Recognition of a PD(D/E)XK endonuclease domain by a helical minibinder

The target, a PD(D/E)XK endonuclease domain-containing protein from Hyphomicrobiales, possibly one domain of it: MNVDHDVLRRLSKGDQGALDLGKAAEHLVCADLILAGYRCYLSDQGLSYDLVVDVNGRLVRVQVKATCFPSNMNATGRAERIGYTFHVRRRGKASKGTRLSAEHCDVVALVALDIQAIAYRPLHEVGQCCQLMPPDHVFAGKFKRSPVVPITGLPFSEAIQRIGGSNV

The starting binder, of 84 residues: MSELERLMDEYEEVLTSPAMRALFEEHGQDHEEAIRNFRGFRRYQERYRAAYEGSETGRLYVRQYRQSIRQMRRLIEEARREAQ

This is the structural model for those sequences.
């Protein structure tokens, strides 16, 4: 299903639109995980995560973060680099911006709404924000390894292999 | 033909050239993978091309392709001079 970018632009301009976009992203993630063969449940109101996924009896907490459109990921004065930026964690109350918030989920789902792409990462692997390149990103004219990976190729199955803990 | 389509045609022409293959091999980078990634992205863009027309996102893609083409042509020219 193709997404209507004019609708996304309209919704992205308001606070109520942001709530609707978050809800849409949660449903997209739930559908993606169900179609990948997982039992997936939307969380009750008031919890710090959006979904619970049953992985062979192990309950995995998933938080969903969404971005409507890519933007320039690079600082002013550098060559532009198009990509998706997600604000995953807030600064913790215990420090002056150097400590991230406590773990509130096991995996974060990162949704690019304009193309309906979904990436999954363990929370412990991400900091305050996460940047992902568009699918099958363009060669930038340099032969240097980039720490920024494409939004494709980060499936839930690989993310759960890297989270700790066990079911008892 | 839209500006983005024209730039993607030029980008593909430069990327697939023998000169770029040689540069990828010189730097130990997978040239065939780079071509596959671009062609995959190009097919992906076809679904959204009309929606990006006239948008800030579309303008960002145009600028990124222009920059990438310039960089590749510079690398090719530098390699040509060094071989002389």
């Amino acid at each position: 299903m193709n997404v209507d970018h004019d609708v996304l632009r309209r919704l992205s301009k308001g606070d109520q639109g942001a709530l609707d976009l978050g809800k849409a992203a949660e449903h997209l993630v739930c559908a993606d995980l169900i179609l990948a063969g997982y039992r997936c449940y939307l969380s009750d109101q008031g919890l710090s995560y959006d979904l619970v996924v049953d992985v062979n009896g192990r309950l995995v907490r998933v938080q969903v973060k969404a971005t409507c459109f890519p933007s320039n990921m690079n600082a002013t004065g550098r060559a532009e680099r198009i990509g998706y930026t997600f604000h995953v964690r807030r600064r913790g109350k215990a420090s002056k911006g150097t400590r991230l918030s406590a773990e509130h989920c096991d995996v974060v789902a990162l949704v690019a709404l304009d193309i309906q792409a979904i990436a999954y990462r363990p929370l412990h692997e991400v900091g305050q924000c996460c940047q992902l390149m568009p699918p099958d990103h363009v060669f930038a004219g340099k032969f240097k390894r980039s720490p920024v990976v494409p939004i494709t190729g980060l499936p839930f199955s690989e993310a759960i292999q890297r989270i700790g803990g066990s079911n008892v | 033909m839209s500006e983005l389509e024209r730039l993607m045609d030029e980008y593909e022409e430069v990327l697939t050239s023998p000169a770029m293959r040689a540069l990828f091999e010189e730097h130990g980078q997978d040239h065939e993978e780079a071509i596959r990634n671009f062609r995959g992205f190009r097919r992906y863009q076809e679904r959204y091309r009309a929606a990006y027309e006239g948008s800030e996102t579309g303008r960002l893609y145009v600028r990124q392709y222009r920059q990438s083409i310039r960089q590749m042509r510079r690398l090719i020219e530098e390699a040509r001079r060094e071989a002389q």

The site consisted largely of target loops. The binder's second helix and the loop after it lay against target F139 and F143. Its third helix ran past target H5, R9, D114, I115 and P135, and its fourth crossed target P70, E80 and I82.

All structures and outcomes described here were computed, and none was measured experimentally. Each variant was made from the best design so far, the incumbent, and compared with it. Its mutations, always in the binder, were carried forward only if it became the new incumbent.

Variant 1. N37K replaced an asparagine that grazed target D136 and H137, and L60Y a leucine packed against target S71 and I82. Predicted recognition of the target was far poorer. No reliable pose emerged, so contacts could not explain the result, although tyrosine may have been too bulky for the leucine's place.

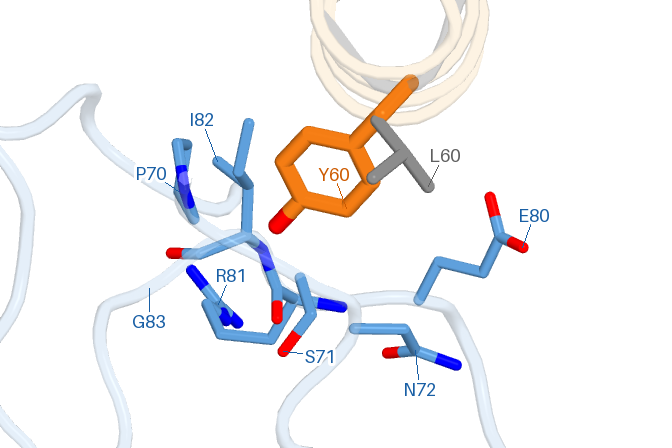
L60Y near target S71 and I82, with the variant laid onto the earlier pose, the old side chain gray, the new one orange and target residues blue. Dashes in these pictures mark polar contacts in a single prediction; the text follows the consensus of the predictions, so the two can differ.

Variant 2. M20R and F24L changed residues that lay on target F139, with binder F24 also touching target F143. The target was expected to be bound much less well than by the incumbent. The complex could not be modelled with confidence. Bringing a charge to these phenylalanines while removing an aromatic partner plausibly spoiled a hydrophobic patch.

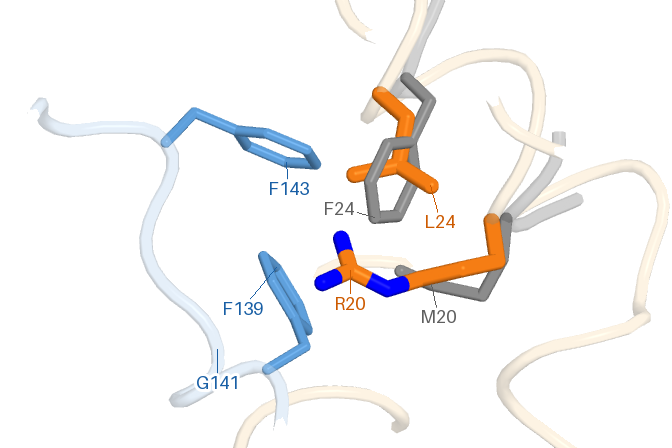
M20R and F24L near target F139 and F143, with the variant laid onto the earlier pose.

Variant 3. A34Q replaced an alanine with no lasting target contact, and G40E a glycine that brushed target D136. Affinity was estimated to be higher, and this variant became the incumbent. Binder Q34 hydrogen-bonded to the backbone of target H137 and packed against target F139, while binder E40 found no steady partner. Glutamine's reach probably helped, though replacing glycine may also have stabilized the helix.

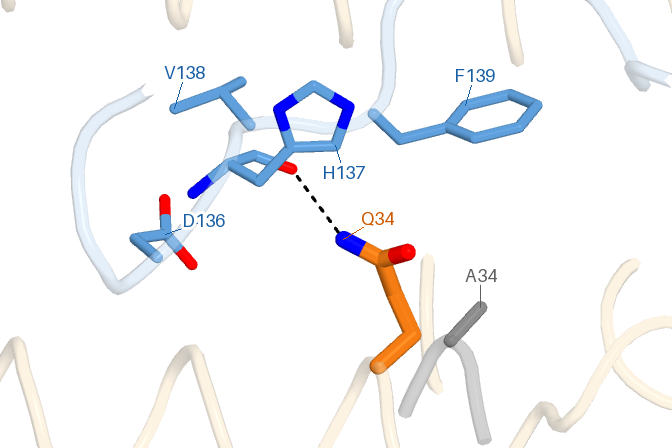
A34Q beside target H137 and F139.

Variant 4. N37Q lengthened a side chain that only skimmed target P135 and D136, and A51G removed a methyl group resting on target H5. Predicted binding improved, and the variant took over as incumbent. Binder Q37 packed on target P135, and the backbone of binder G51 hydrogen-bonded to target H5 and R9. Binder E40 now reached target T152, and binder F41 met target P134 and I151, although some contacts with target V138 and F139 were lost. The third helix seemed to have settled more snugly, through either mutation or both.

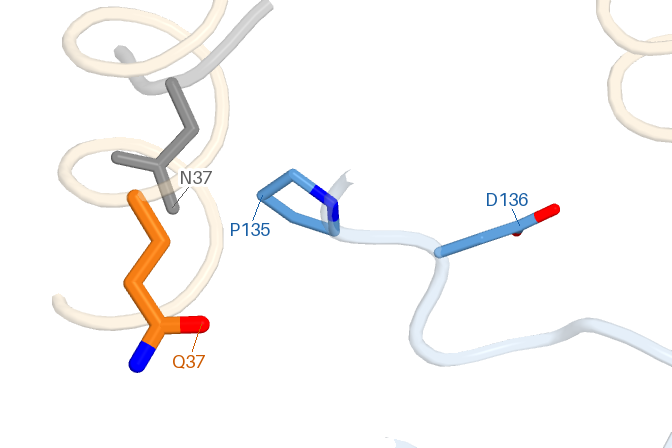
N37Q beside target P135 and D136.

Variant 5. F24M, E40D, Y44D and L60V were made together. Binder F24 had packed on target F143, E40 on target T152, Y44 on target I115, Q116, A117 and T152, and L60 on target S71, N72 and I82. The computed outcome was a wash, and the incumbent stayed. Binder M24 and D40 kept only faint contacts, D44 touched target T152, and V60 held target I82. The tyrosine thus appeared dispensable, though new hydrogen bonds from binder Q45 to the backbone of target I115 and from binder S55 to target H5 may have compensated.

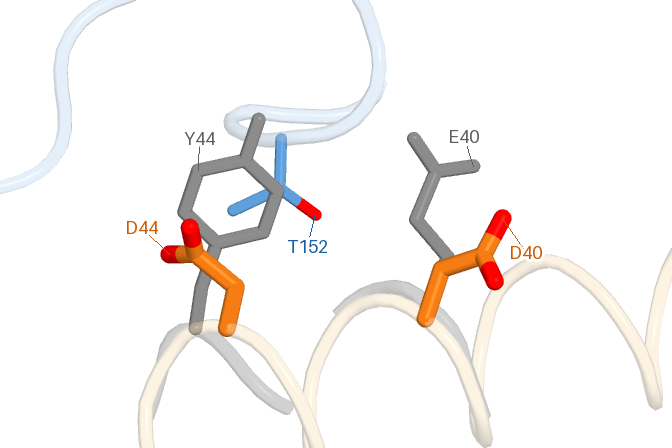
Y44D and E40D near target T152, with the old binder laid onto the new pose.

Variant 6. H27V and L75D altered neighbors of target F143, while L60I and Q64N altered neighbors of target I82, whose backbone was hydrogen-bonded to binder Q64. Modelled recognition was much poorer, with no dependable pose. The shorter asparagine might have missed that backbone, and aspartate was an unlikely partner for phenylalanine, but no single cause could be assigned.

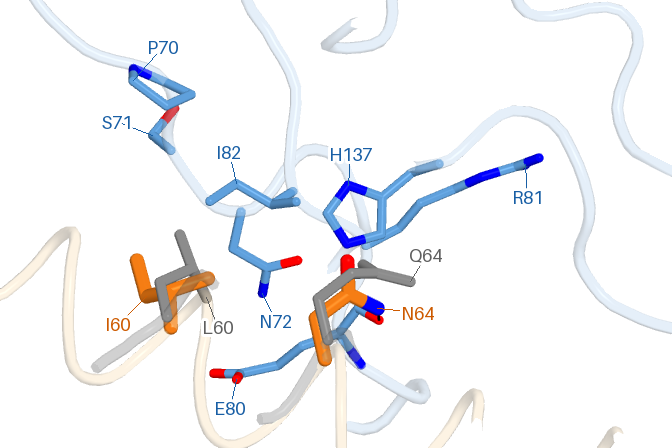
Q64N and L60I near target S71, E80 and I82.

Variant 7. Q64F replaced the glutamine bonded to the backbone of target I82, and Q71E one that lightly touched target F139, A140 and G141. The target was predicted to be bound less well than by the incumbent. Binder F64 packed against target E80, I82, V138 and A140, and binder E71 against target G141. The broader packing may not have repaid the lost hydrogen bond, or the new charge may have been unwelcome.

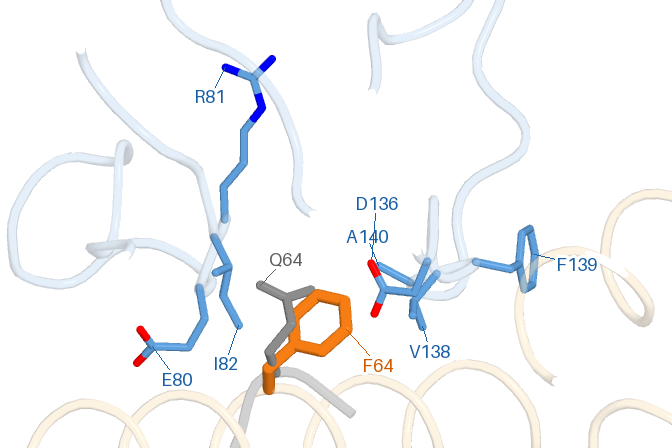
Q64F among target E80, I82, V138 and A140.

Variant 8. F24L removed the ring lying on target F143, and L60G the side chain covering target S71, N72 and I82. Estimated affinity fell far below the incumbent's. Binder L24 had no steady contact, G60 only grazed target E80 and I82, and Q29 lost target F143. Two hydrophobic patches were probably weakened at once, and glycine may also have loosened the fourth helix.

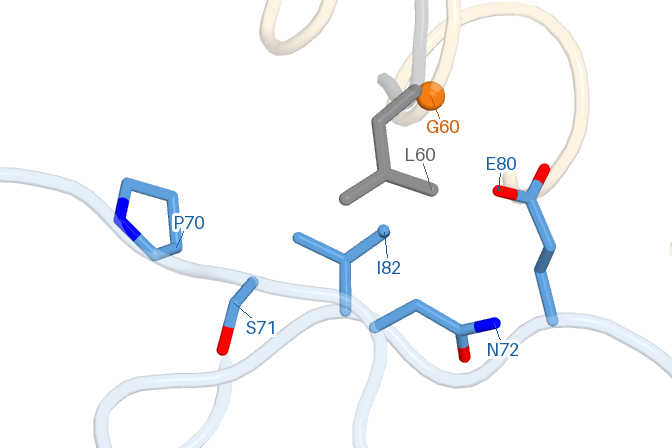
L60G opposite target S71, N72 and I82.

Variant 9. Q45L changed a residue at the fringe of target I115. Y48Q replaced a tyrosine that packed on target N2, V3, D114, I115 and Q116 and hydrogen-bonded to the last of these. Predicted binding deteriorated. Binder L45 made no lasting contact, and Q48 retained only target N2. Glutamine apparently could not span the target's N-terminus and the segment around its I115 as the ring had.

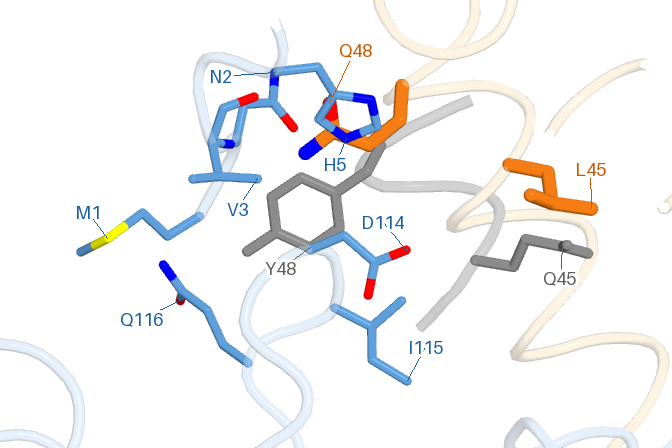
Y48Q and Q45L near target N2, V3, I115 and Q116.

Variant 10. F24L and H27V changed partners of target F143, Q45V a slight contact with target I115, and Y48W the tyrosine bridging target V3 and Q116. The computed outcome was a heavy loss. Binder L24 hardly reached target F143, V27 lay on target K142 and F143, and V45 had no steady partner. Binder W48 bonded to the backbone of target V3 and packed on target V3, H5 and I115, but missed Q116. Weaker packing on target F143 was a likely contributor, since every variant carrying F24L had fared badly.

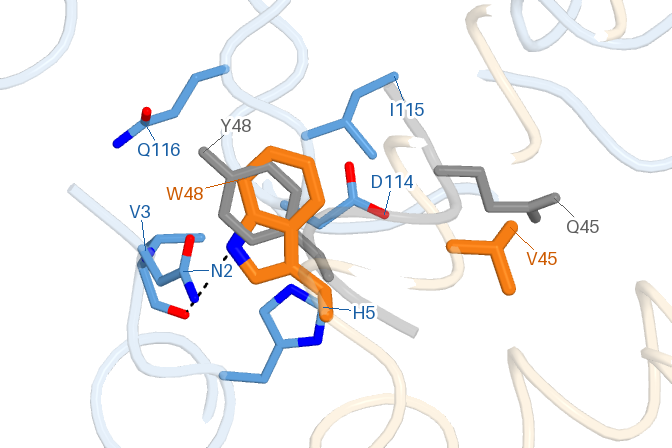
Y48W and Q45V near target V3, H5 and I115.

Variant 11. Q71E changed the glutamine skirting target F139 to G141, and L75D the leucine packed on target F143. Predicted recognition was far poorer. Binder E71 only brushed target A140 to K142, and D75 target G141 and F143. Carboxylates are costly to strip of water, and this largely nonpolar stretch probably offered little in return.

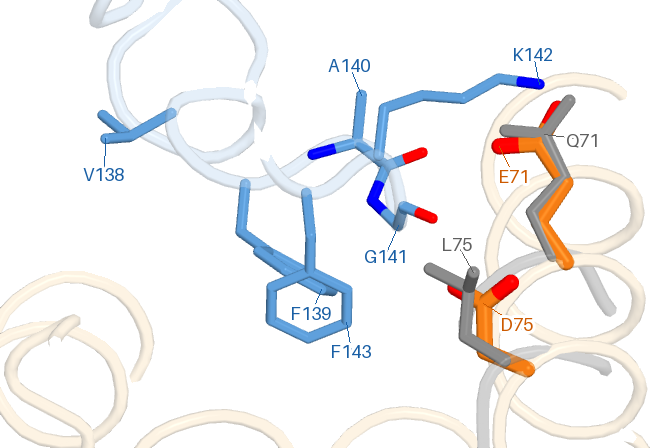
Q71E and L75D along target A140, G141, K142 and F143.

Variant 12. G51Y put a ring where the binder backbone bonded to target H5 and R9, and R63H replaced an arginine salt-bridged to target E80. The target was expected to be bound less well than by the incumbent. Binder Y51 packed on target D4 and H5 without the backbone bonds, and H63 touched target E80 without the salt bridge. Either loss of polar pairing could have accounted for the decline.

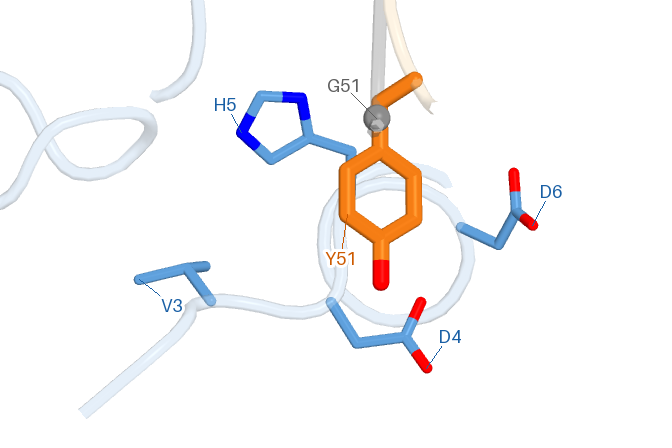
G51Y against target D4 and H5.

Variant 13. Q29W, R47Q, S68Y and Q71I came together. Binder Q29 had packed on target F143, R47 had grazed target N2, S68 had bonded to target D136, and Q71 had skirted target F139 to G141. Affinity was estimated to be lower than the incumbent's. Binder W29 covered target K142 and F143, and Y68 bonded to target H137 and packed on A140, while Q47 and I71 made only slight contacts. Binder F24 and H27 lost target F143, suggesting that the added bulk displaced existing partners.

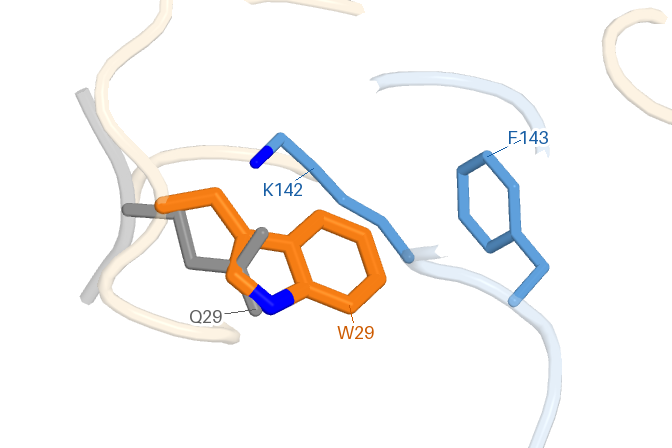
Q29W beside target K142 and F143, with the old binder laid onto the new pose.

Variant 14. L23V and Q29R altered residues packed on target F143. Y44A removed the ring lying on target I115 to A117 and T152, and Q71V replaced the glutamine near target F139. Predicted binding improved, and this variant became the incumbent. Binder V23 and R29 both kept target F143, V71 packed on target F139, and A44 made only light contact. Binder Q34 gained a bond to the backbone of target P135. Valine plausibly suited the phenylalanine better than glutamine had, but the credit belonged to the set.

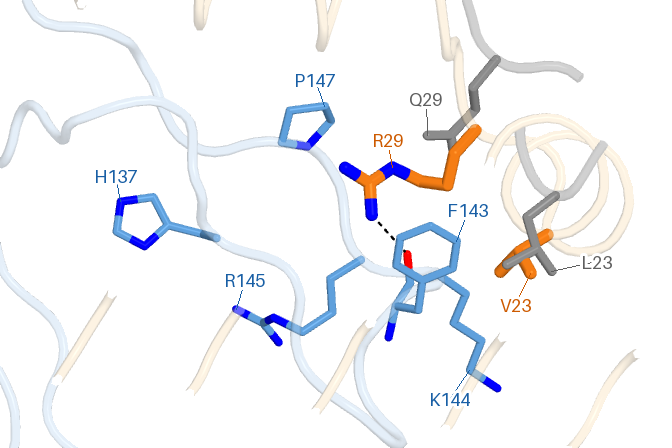
Q29R and L23V around target F143.

Variant 15. E40D shortened the side chain on target T152, and Y52S removed a tyrosine that packed on target H5 and hydrogen-bonded to target D114. The computed outcome was a large loss. Binder D40 only brushed target T152 and G153, S52 had no steady partner, and R47 and Y48 lost their bonds to target N2 and Q116. Because E40D had been tolerated in variant 5, the missing tyrosine was the likelier cause.

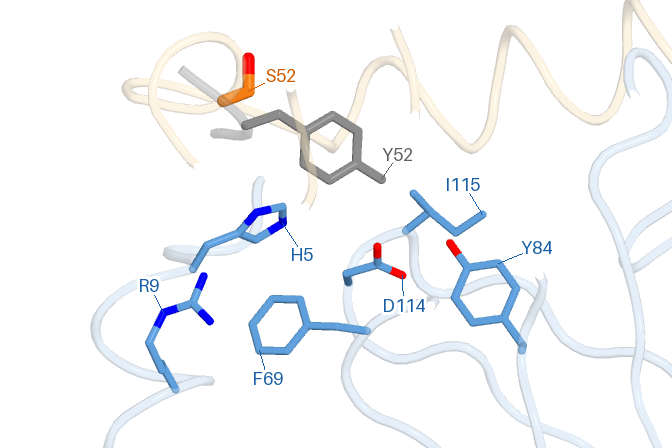
Y52S near target H5 and D114.

Variant 16. E40R reversed the charge next to target T152, and Y48Q again replaced the tyrosine reaching from target N2 to Q116. Modelled recognition was poorer. Binder R40 still packed on target T152. Binder Q48 bonded to the backbone of target M1 and V3 and packed on target N2, V3 and I115, but missed D114 and Q116. As in variant 9, glutamine seemed an incomplete substitute for the ring.

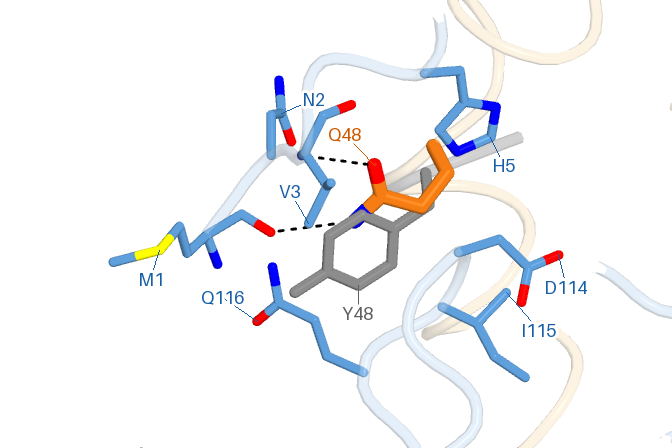
Y48Q near target M1, N2, V3 and I115.

Variant 17. F24E, L60E, S68I and L75I were combined. Binder F24 had packed on target F143, L60 on target S71, N72, E80 and I82, and S68 had bonded to the backbone of target D136, while L75 no longer made steady contact. The target was predicted to be bound far less well, and no trustworthy pose was found. Charges at two hydrophobic contacts, one of them beside target E80, offered a plausible explanation.

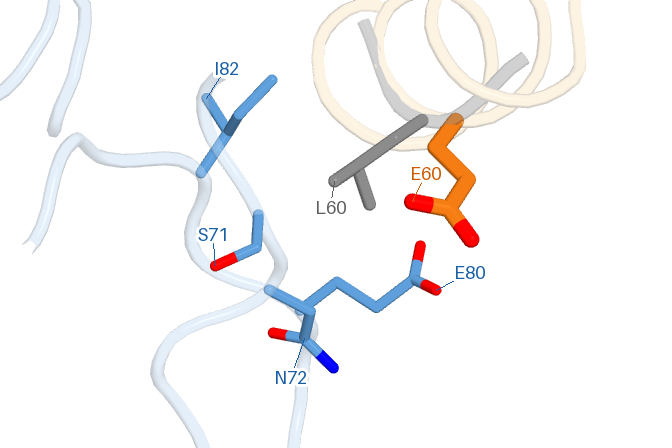
L60E near target E80 and I82, with the variant laid onto the earlier pose.

The best design overall was variant 14, which carried L23V, Q29R, A34Q, N37Q, G40E, Y44A, A51G and Q71V. Its interface was modelled with confidence, and it was predicted to bind far better than the starting design.

Its sequence: MSELERLMDEYEEVLTSPAMRAVFEEHGRDHEEQIRQFREFRRAQERYRAGYEGSETGRLYVRQYRQSIRVMRRLIEEARREAQ

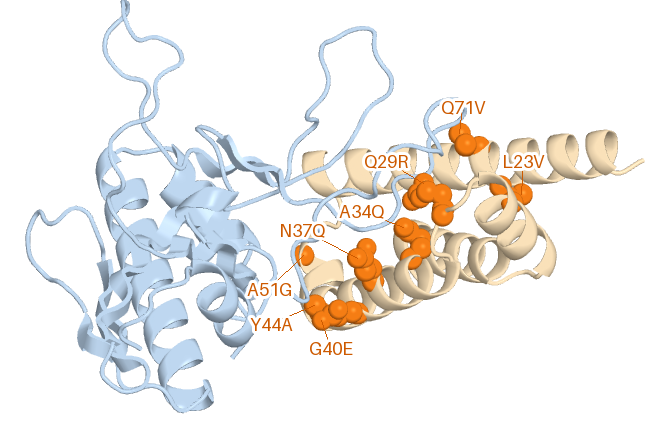
The final complex, with the target pale blue, the binder pale orange and side chains differing from the start shown as orange spheres.

Because mutations always came in groups, the preferences of single positions remained inferences. The predictions favored nonpolar cover for two target patches. Target F143 was enclosed by binder V23, F24, H27 and R29, with V71 on nearby target F139. Target I82 was covered by binder L60, Y61 and Q64. Methionine at binder position 24 and valine at 60 were tolerated, whereas variants with leucine or glutamate at 24, or tyrosine, isoleucine, glycine or glutamate at 60, fared much worse.

Along the third helix, the predictions favored tyrosines at binder positions 48 and 52, combining ring packing with hydrogen bonds to target Q116 and D114. They also favored glycine at 51 against target H5 and R9, glutamines at 34 and 37 beside target P135, and the retained F41 on target I115 and P134. Binder position 44 needed no large side chain. On the fourth helix, the best design kept binder R63 paired with target E80, and binder Q64 and S68 bonded to the target backbone. The changes to avoid, by these predictions, were acidic residues at binder positions 71 and 75, added bulk at 51 or 68, and exchanging an established polar bond for extra packing.